Scientist: The target is a bacterial HTH cro/C1-type domain-containing protein: MTVSETKPSSRMKVAENVRVLRMAMGVSQEALALKAGFHRTYVSQVEREMVNLTVDNLDKLARALKVDSARLLAIPRKKKEKASP

The starting binder is an antibody Fv: VH: EVQLVESGGGLVQPGGSLRLSCAASGFTYDDYNAHWVRQAPGKGLEWVAYISLDEDVTSYADSVKGRFTISADTSKNTAYLQMNSLRAEDTAVYYCARNDFNKDAAFIYWGQGTLVTVSS VL: DIQMTQSPSSLSASVGDRVTITCRASQSISDFLAWYQQKPGKAPKLLIYSASNLQSGVPSRFSGSRSGTDFTLTISSLQPEDFATYYCQQTLELPRTFGQGTKVEIK

Here is the predicted structure of the unmutated complex.
């Protein structure tokens, strides 16, 4: 593995943490964008790591997800094992 | 072909318990999280519970909070509803459903339902 | 919680009729609304998602529209297999809430 795989980027951290927290709330990417005051495609772009977020936009996401903004930069949790089809 | 099959329904006395299962087959992991929806005889649909399969985070309707517990075993592709302290008003057909986040979390897959009757 | 008020509670119609069913949200939900069809003894089936998008395999005689917090399901030419109960559902947030249903019966 390369050095970059042992230390995830801030974009990757935000993407994964937003996805996890959004799914915990049971809302779609477009629903979260509406709740946070963004254009309907913004959360999709965040989760695809296509956005260089401002700290103000990080705060908007954190408020909509009902967490402190630091949570969005936390190291992502290991995913649970899933059944095969 | 995706299929959801509920089981575990039956007749139970007030105050009793039942555990419902919802086994999924043909299902590939994607943006699908599990819900339970019930329908009392001759009545409309009522959302009951939700679990996010990856995060194991749950949410409940106020009418069942504290009495019902949703859980999942993702290695078996199965969701469960543990129903305790059952009341007559819990009598309903219980459906499991999976939402599709790519369709604004609409319920794309439904099981056939299992009947729970709470009667003396 | 978001309340969904559906009307009418029932209607009678003949094959070939144009049928409209309305659903009103108690607050803005944008396009986060789904329509379901349920036949007796069967599970609901998704017809429309995001207010106006037709689910795969659903006949084109079904359509959905939105005006503000008012949503309409239209069946342009009622067929014998369309006699069923129809439900709207807001998909914006938990708890998910449904309209009370509209039973479409043969005249």
């Amino acid at each position: 593995m390369t050095v970059s795989e042992t230390k995830p980027s801030s974009r990757m951290k935000v993407a994964e943490n937003v996805r996890v927290l959004r799914m915990a709330m049971g809302v779609s990417q477009e629903a979260l964008a509406l709740k946070a005051g963004f254009h309907r495609t913004y959360v999709s772009q965040v989760e695809r790591e296509m956005v260089n977020l401002t700290v103000d936009n990080l705060d908007k996401l954190a408020r909509a997800l009902k967490v402190d903004s630091a949570r969005l930069l936390a190291i992502p949790r290991k995913k649970k094992e899933k059944a095969s089809p | 072909e995706v299929q959801l099959v509920e089981s575990g329904g039956g007749l139970v006395q007030p105050g009793g318990s039942l555990r419902l299962s919802c086994a999924a087959s043909g299902f590939t992991y994607d943006d699908y999280n599990a819900h339970w929806v019930r329908q009392a005889p001759g009545k409309g649909l009522e959302w009951v519970a939700y679990i996010s399969l990856d995060e194991d985070v749950t949410s409940y309707a106020d009418s069942v909070k504290g009495r019902f517990t949703i859980s999942a075993d993702t290695s078996k592709n199965t969701a469960y509803l543990q129903m305790n302290s059952l009341r007559a008003e819990d009598t309903a057909v219980y459906y499991c459903a999976r939402n599709d986040f790519n369709k604004d979390a609409a319920f794309i897959y439904w099981g056939q339902g299992t009947l729970v009757t709470v009667s003396s | 919680d978001i309340q969904m008020t559906q009307s009418p509670s029932s209607l009678s119609a003949s094959v070939g009729d144009r049928v409209t069913i309305t659903c009103r949200a108690s607050q803005s939900i944008s396009d986060f609304l789904a329509w379901y069809q349920q036949k007796p003894g069967k599970a609901p089936k998704l017809l429309i998602y995001s207010a106006s998008n037709l689910q795969s395999g659903v006949p084109s005689r079904f359509s959905g529209s939105r005006s503000g917090t008012d949503f309409t399901l239209t069946i342009s030419s009622l067929q014998p297999e369309d006699f069923a109960t129809y439900y709207c559902q807001q998909t914006l947030e938990l708890p998910r809430t449904f309209g009370q249903g509209t039973k479409v019966e043969i005249k």

How does it sit?

Colleague: All structures and binding outcomes here are computed, not measured. Numbering is sequential along each chain, without an antibody scheme.

Heavy-chain Phe101 lies across target Met23 and the Gly26 to Ser28 loop. Heavy-chain Tyr50 and light-chain Arg96 hydrogen-bond to the backbone of that stretch. The light chain also covers the target helix spanning Glu30 to Lys35, while heavy-chain framework residue Thr74 hydrogen-bonds to the backbone of target Glu81 and Ala83.

Scientist: Heavy-chain Asp104, in CDR-H3, hydrogen-bonds to target Ser28 and sits near target Glu30. Is the D104G variant going to bind worse?

Colleague: No, predicted binding is about equal. Glycine makes no lasting contact. Losing the hydrogen bond may offset the relief of removing a negative charge beside Glu30.

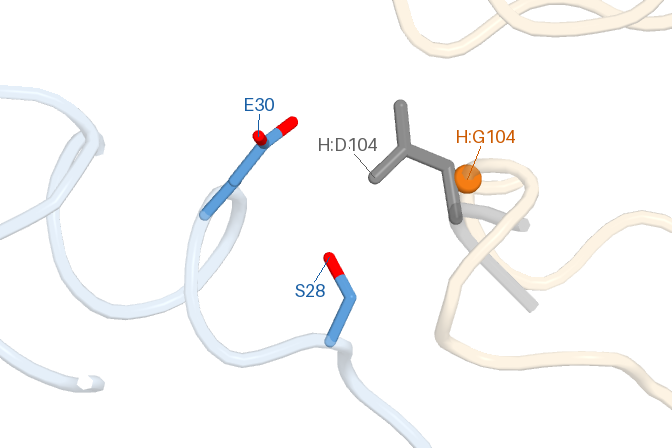
Heavy-chain D104G beside target Ser28 and Glu30, with the old side chain gray, the new residue orange and the target blue. Here and below, any dashes link polar atoms that lie close in one sampled model; a bond that most other predictions lack is treated as absent in the text.

Scientist: Heavy-chain Asn33, in CDR-H1, has no stable target contact. Does N33R help, hurt or do neither?

Colleague: It hurts predicted binding badly. The variant cannot be placed reliably, so its contacts are unknown. A long, charged arginine may simply not fit there.

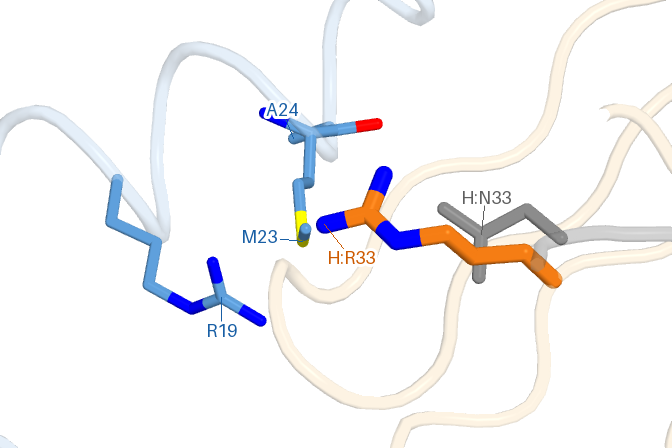
Heavy-chain N33R laid onto the earlier pose, with target Arg19, Met23 and Ala24.

Scientist: Heavy-chain Asp31, in CDR-H1, forms a salt bridge with target Arg19 and touches Met23. Heavy-chain Val57, in CDR-H2, rests on target Ala24. Does D31N+V57L improve binding?

Colleague: No, it is predicted to bind worse, and its pose is uncertain. Asparagine cannot keep the salt bridge, and leucine needs more room, so either mutation could be responsible.

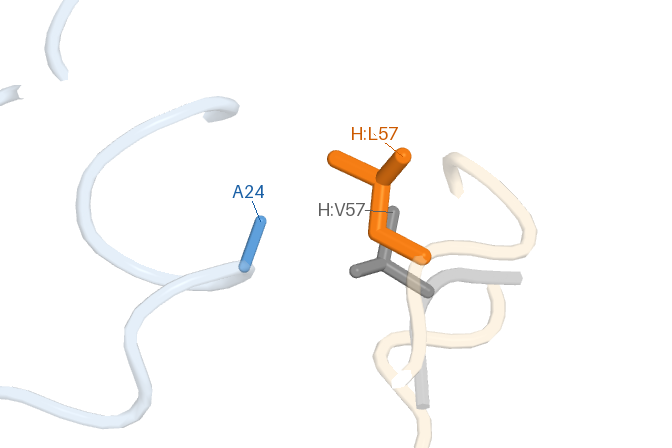
Heavy-chain V57L beside target Ala24.

Scientist: Heavy-chain Phe27, in CDR-H1, grazes target Pro85, and light-chain Leu94, in CDR-L3, leans on target Met25. Does F27W+L94Y make the association less stable?

Colleague: Yes, far less stable in the prediction, with no dependable pose. Both side chains grow, which suggests crowding, but their effects cannot be separated.

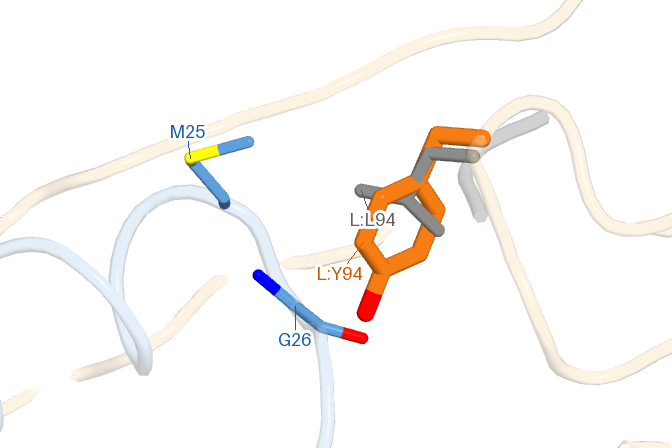
Light-chain L94Y laid onto the earlier pose, with target Met25 and Gly26.

Scientist: Heavy-chain Asp56, in CDR-H2, forms a salt bridge with target Lys80, as does light-chain Glu93, in CDR-L3, with target Lys35. Will D56N+E93T bind worse?

Colleague: Yes, predicted binding is much worse, and no clear arrangement emerges. Neutralizing acids that face lysines plausibly costs attraction, though neither mutation can be singled out.

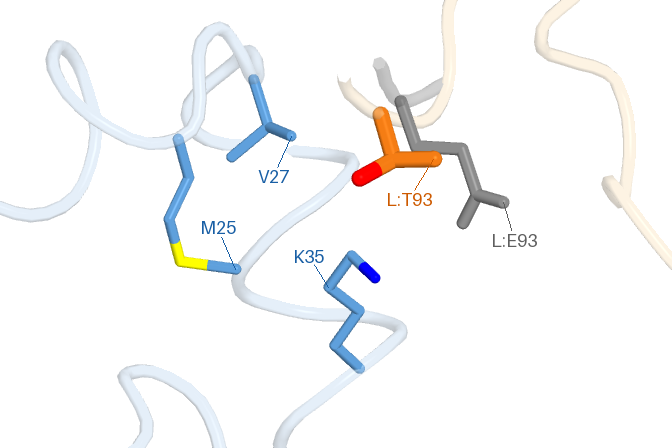
Light-chain E93T with target Met25, Val27 and Lys35.

Scientist: How would you rate light-chain E93Y alone, replacing that partner of target Lys35?

Colleague: It hurts predicted binding severely and leaves the pose unresolved. Both replacements at this position remove the negative charge, which may matter, although tyrosine's bulk could also contribute.

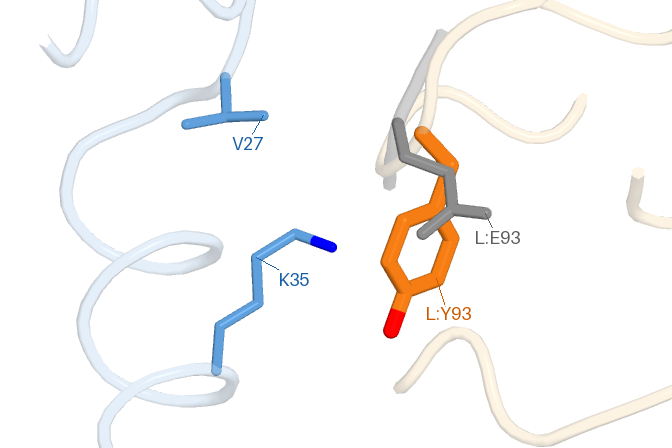
Light-chain E93Y laid onto the earlier pose, with target Val27 and Lys35.

Scientist: Back to heavy-chain Asp104, bonded to target Ser28 and close to Glu30. Does D104N improve binding?

Colleague: Yes, predicted binding goes up, making this the best design so far. Asparagine keeps the hydrogen bond without the like charge, whereas glycine gives up both, which probably explains the difference. Light-chain Asp31 also gains a salt bridge with target Arg40.

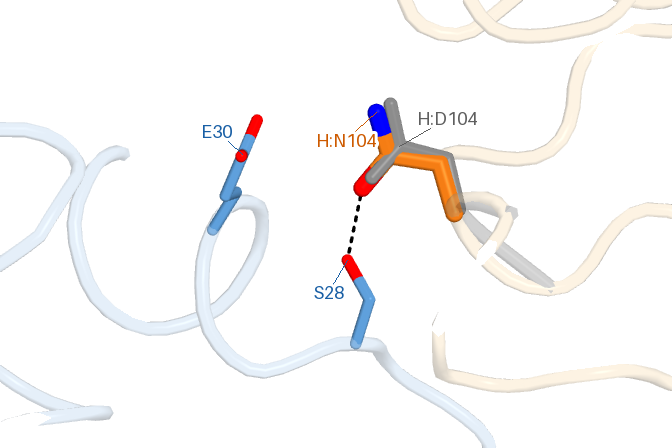
Heavy-chain D104N with target Ser28 and Glu30.

Scientist: Light-chain Leu92, in CDR-L3, lies against target Ala31 and Lys35. Does adding L92W destabilize the association?

Colleague: No, the modelled association becomes more stable, so L92W is kept. Tryptophan retains those contacts, reaches target Leu34 and hydrogen-bonds through its backbone to Lys35. Its broad ring likely covers the helix better. Light-chain Ser30 gains a hydrogen bond to target Arg40, while light-chain Glu93 loses its salt bridge, so that pairing is apparently not indispensable.

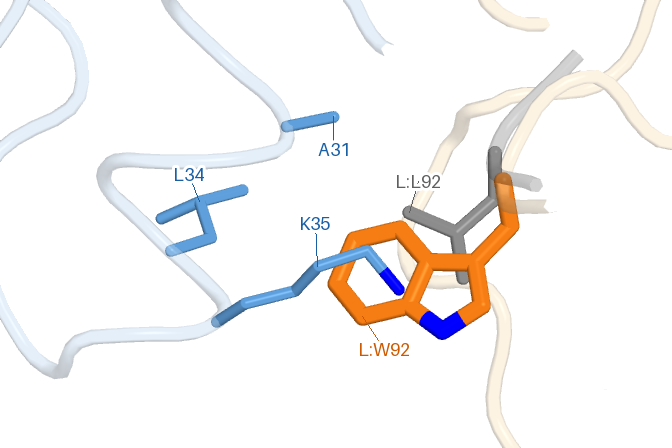
Light-chain L92W with target Ala31, Leu34 and Lys35.

Scientist: Heavy-chain Glu55, in CDR-H2, touches target Val20. Light-chain Phe32, in CDR-L1, covers target Glu30, Ala31 and Leu34. With E55D+F32L added, is binding going to be worse?

Colleague: No, it is predicted to be better, and both mutations join the best design so far. Heavy-chain Asp55 still meets Val20, while light-chain Leu32 keeps only Ala31. Heavy-chain Asn104 now rests against target Glu30. In the light chain, Glu93 regains its salt bridge, Trp92 loses its backbone hydrogen bond, and Asp31 approaches the like-charged target Glu30. Smaller side chains may let their neighbours settle, but neither mutation earns the credit alone.

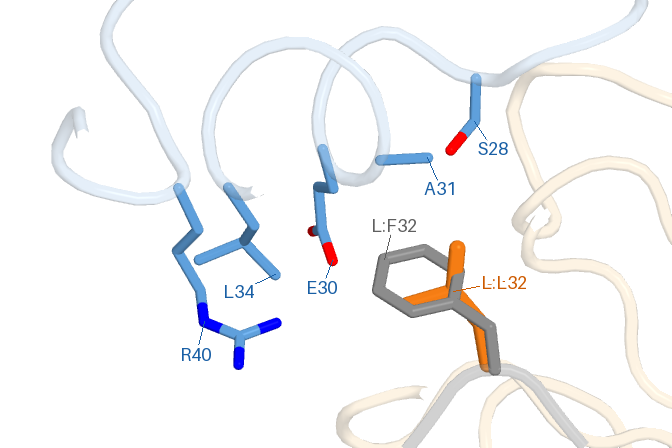
Light-chain F32L with target Ser28, Glu30, Ala31, Leu34 and Arg40.

Scientist: Heavy-chain Ser52, in CDR-H2, only brushes target Met23 and Ala24. Is S52V helpful, harmful or neutral?

Colleague: Neutral in the prediction, so serine stays. Valine presses against Met23, and heavy-chain Phe101 against target Ser28. However, heavy-chain Asp55 leaves target Val20 and light-chain Ser30 loses its bond to target Arg40, so the changes may cancel.

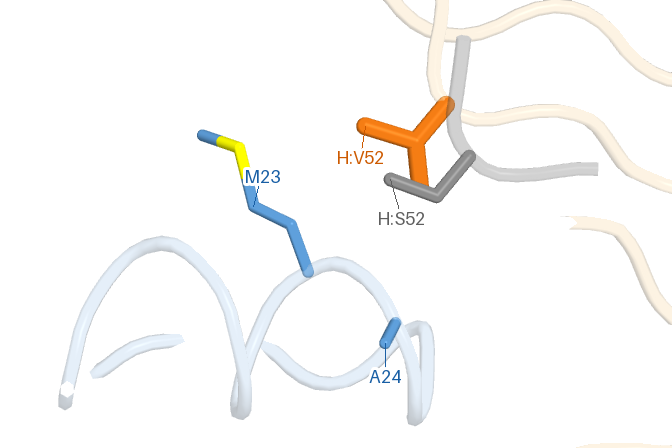
Heavy-chain S52V with target Met23 and Ala24.

Scientist: Does trimming that lightly touching serine, with heavy-chain S52A, improve binding?

Colleague: No, computed binding stays about the same. Alanine skims the same residues, and heavy-chain framework residue Asn77 picks up contact with target Ala83. The serine hydroxyl seems to contribute little.

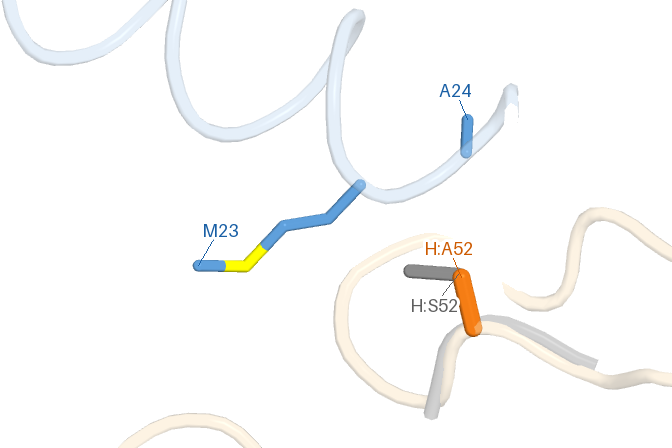
Heavy-chain S52A with target Met23 and Ala24.

Scientist: Heavy-chain Val57 still rests on target Ala24. Does V57P make the association less stable?

Colleague: No, predicted stability is about the same. Proline keeps that contact, suggesting that either compact, nonpolar residue serves. Valine stays.

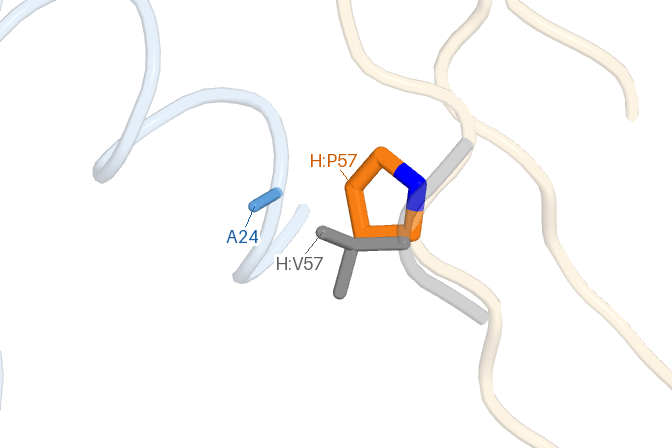
Heavy-chain V57P beside target Ala24.

Scientist: Heavy-chain Tyr50, in CDR-H2, hydrogen-bonds to the target's Met23 backbone and lies against Gly26. Will Y50L bind worse?

Colleague: Yes, it is expected to bind worse. Leucine has no hydroxyl for that bond and merely grazes target Ala24. Heavy-chain Asn104 loses its packing against target Glu30, as does light-chain Leu94 against target Gly26. Heavy-chain Asn33 takes over the Met23 bond and heavy-chain Asn77 meets target Ala83, but these apparently cannot replace the tyrosine.

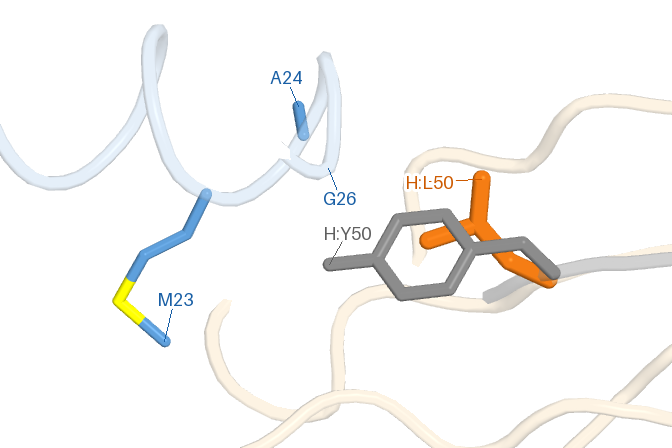
Heavy-chain Y50L with target Met23, Ala24 and Gly26.

Scientist: Light-chain Arg96, in CDR-L3, hydrogen-bonds to the target's Gly26 backbone. How do you rate R96H?

Colleague: It hurts predicted binding greatly. Histidine scarcely reaches Gly26, heavy-chain Phe101 comes off target Gly26 and Val27, and heavy-chain Asp55 leaves target Val20. Heavy-chain Lys103 and light-chain Ser50 gain hydrogen bonds to target Glu30, and light-chain Leu32 meets target Leu34, without making up the loss. Arginine's reach probably anchors the target loop.

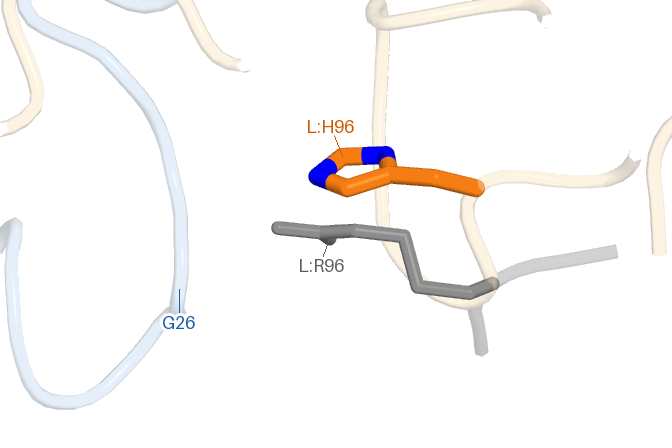
Light-chain R96H beside target Gly26.

Scientist: Heavy-chain Asp30, in CDR-H1, forms a salt bridge with target Lys82. Does D30E strengthen binding?

Colleague: No, predicted binding hardly changes. The longer glutamate makes only glancing contact with Lys82, which suggests that this salt bridge adds little.

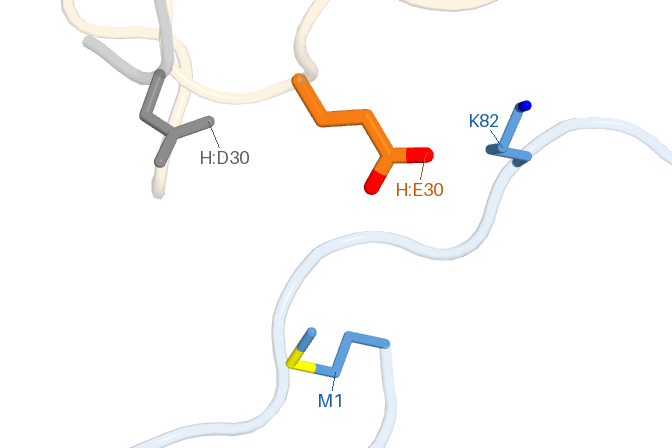
Heavy-chain D30E with target Met1 and Lys82, the old binder laid onto the new pose.

Scientist: Returning to heavy-chain Ser52 and its faint contact with target Met23 and Ala24, does S52R destabilize the association?

Colleague: Yes, the modelled association is less stable. Arginine lies against Met23 but brings positive charge near target Arg19. Heavy-chain Asp54 loses its salt bridge with Arg19, and heavy-chain Asp55 its contact with target Val20. Since alanine and valine are tolerated, charge or length is the likely problem.

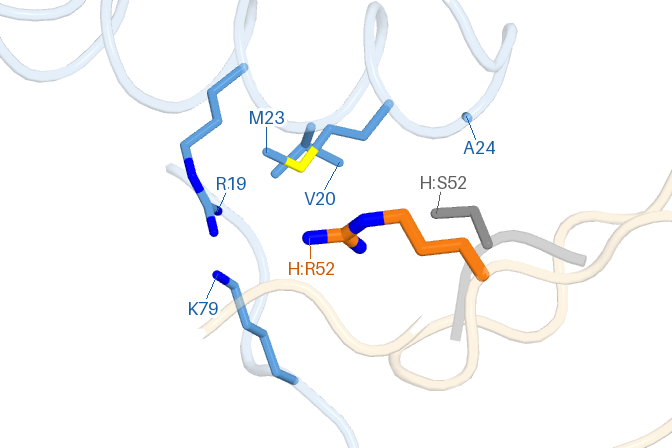
Heavy-chain S52R with target Arg19, Val20, Met23, Ala24 and Lys79.

Scientist: Heavy-chain D30Y removes the acid paired with target Lys82. Is that variant going to bind worse?

Colleague: No, about equally by prediction. Tyrosine lies against Lys82, and heavy-chain Asn77 touches target Ala83. As with glutamate, the salt bridge appears dispensable.

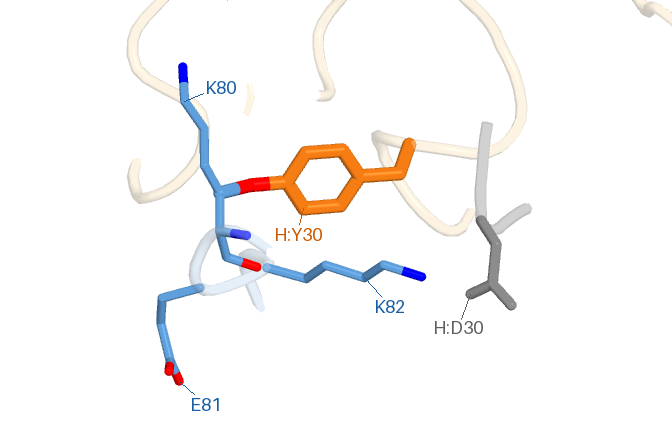
Heavy-chain D30Y with target Lys80, Glu81 and Lys82, the old binder laid onto the new pose.

Scientist: Heavy-chain Tyr32, in CDR-H1, leans on target Lys82. Does Y32E help, hurt or do neither?

Colleague: It is predicted to be neutral. Glutamate hardly meets Lys82 despite their opposite charges, again suggesting that little depends on this lysine.

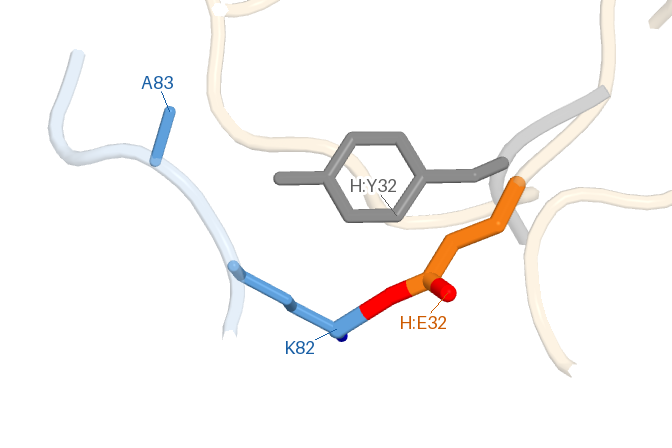
Heavy-chain Y32E with target Lys82 and Ala83.

Scientist: Which design is best overall?

Colleague: The one with heavy-chain E55D+D104N and light-chain F32L+L92W: VH: EVQLVESGGGLVQPGGSLRLSCAASGFTYDDYNAHWVRQAPGKGLEWVAYISLDDDVTSYADSVKGRFTISADTSKNTAYLQMNSLRAEDTAVYYCARNDFNKNAAFIYWGQGTLVTVSS VL: DIQMTQSPSSLSASVGDRVTITCRASQSISDLLAWYQQKPGKAPKLLIYSASNLQSGVPSRFSGSRSGTDFTLTISSLQPEDFATYYCQQTWELPRTFGQGTKVEIK

Its interface is modelled with confidence, and it is predicted to bind far better than the starting design.

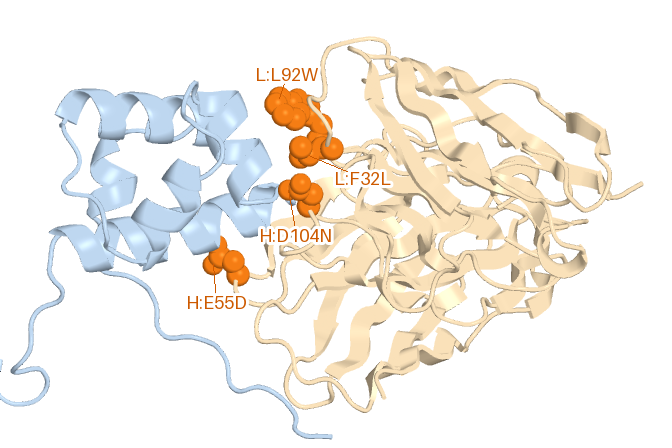
The whole final complex, with the target pale blue, the binder pale orange and side chains that differ from the start as orange spheres.

Scientist: What does this target want from a binder?

Colleague: The predictions favor a firm hold on the target from Met23 through Ser28. That means heavy-chain Tyr50 and light-chain Arg96 donating hydrogen bonds to its backbone, with heavy-chain Phe101 and light-chain Leu94 supplying nonpolar cover. Heavy-chain position 104 does best with a neutral hydrogen-bonding side chain beside target Ser28 and Glu30.

Along the adjoining helix, they favor a broad aromatic at light-chain position 92 and an acid at 93 near target Lys35. Leucine at light-chain 32 and aspartate at heavy-chain 55 are supported only as a pair. The best design also sets heavy-chain Asp54, heavy-chain Asp56 and light-chain Asp31 against target Arg19, Lys80 and Arg40 respectively, though their separate worth is unknown.

Heavy-chain positions 30 and 32 tolerate change, while 52 and 57 accept compact residues. The predictions argue against arginine at heavy-chain 33 or 52, replacing the acid at light-chain 93, and shortening the side chains that reach the backbone of target Met23 and Gly26.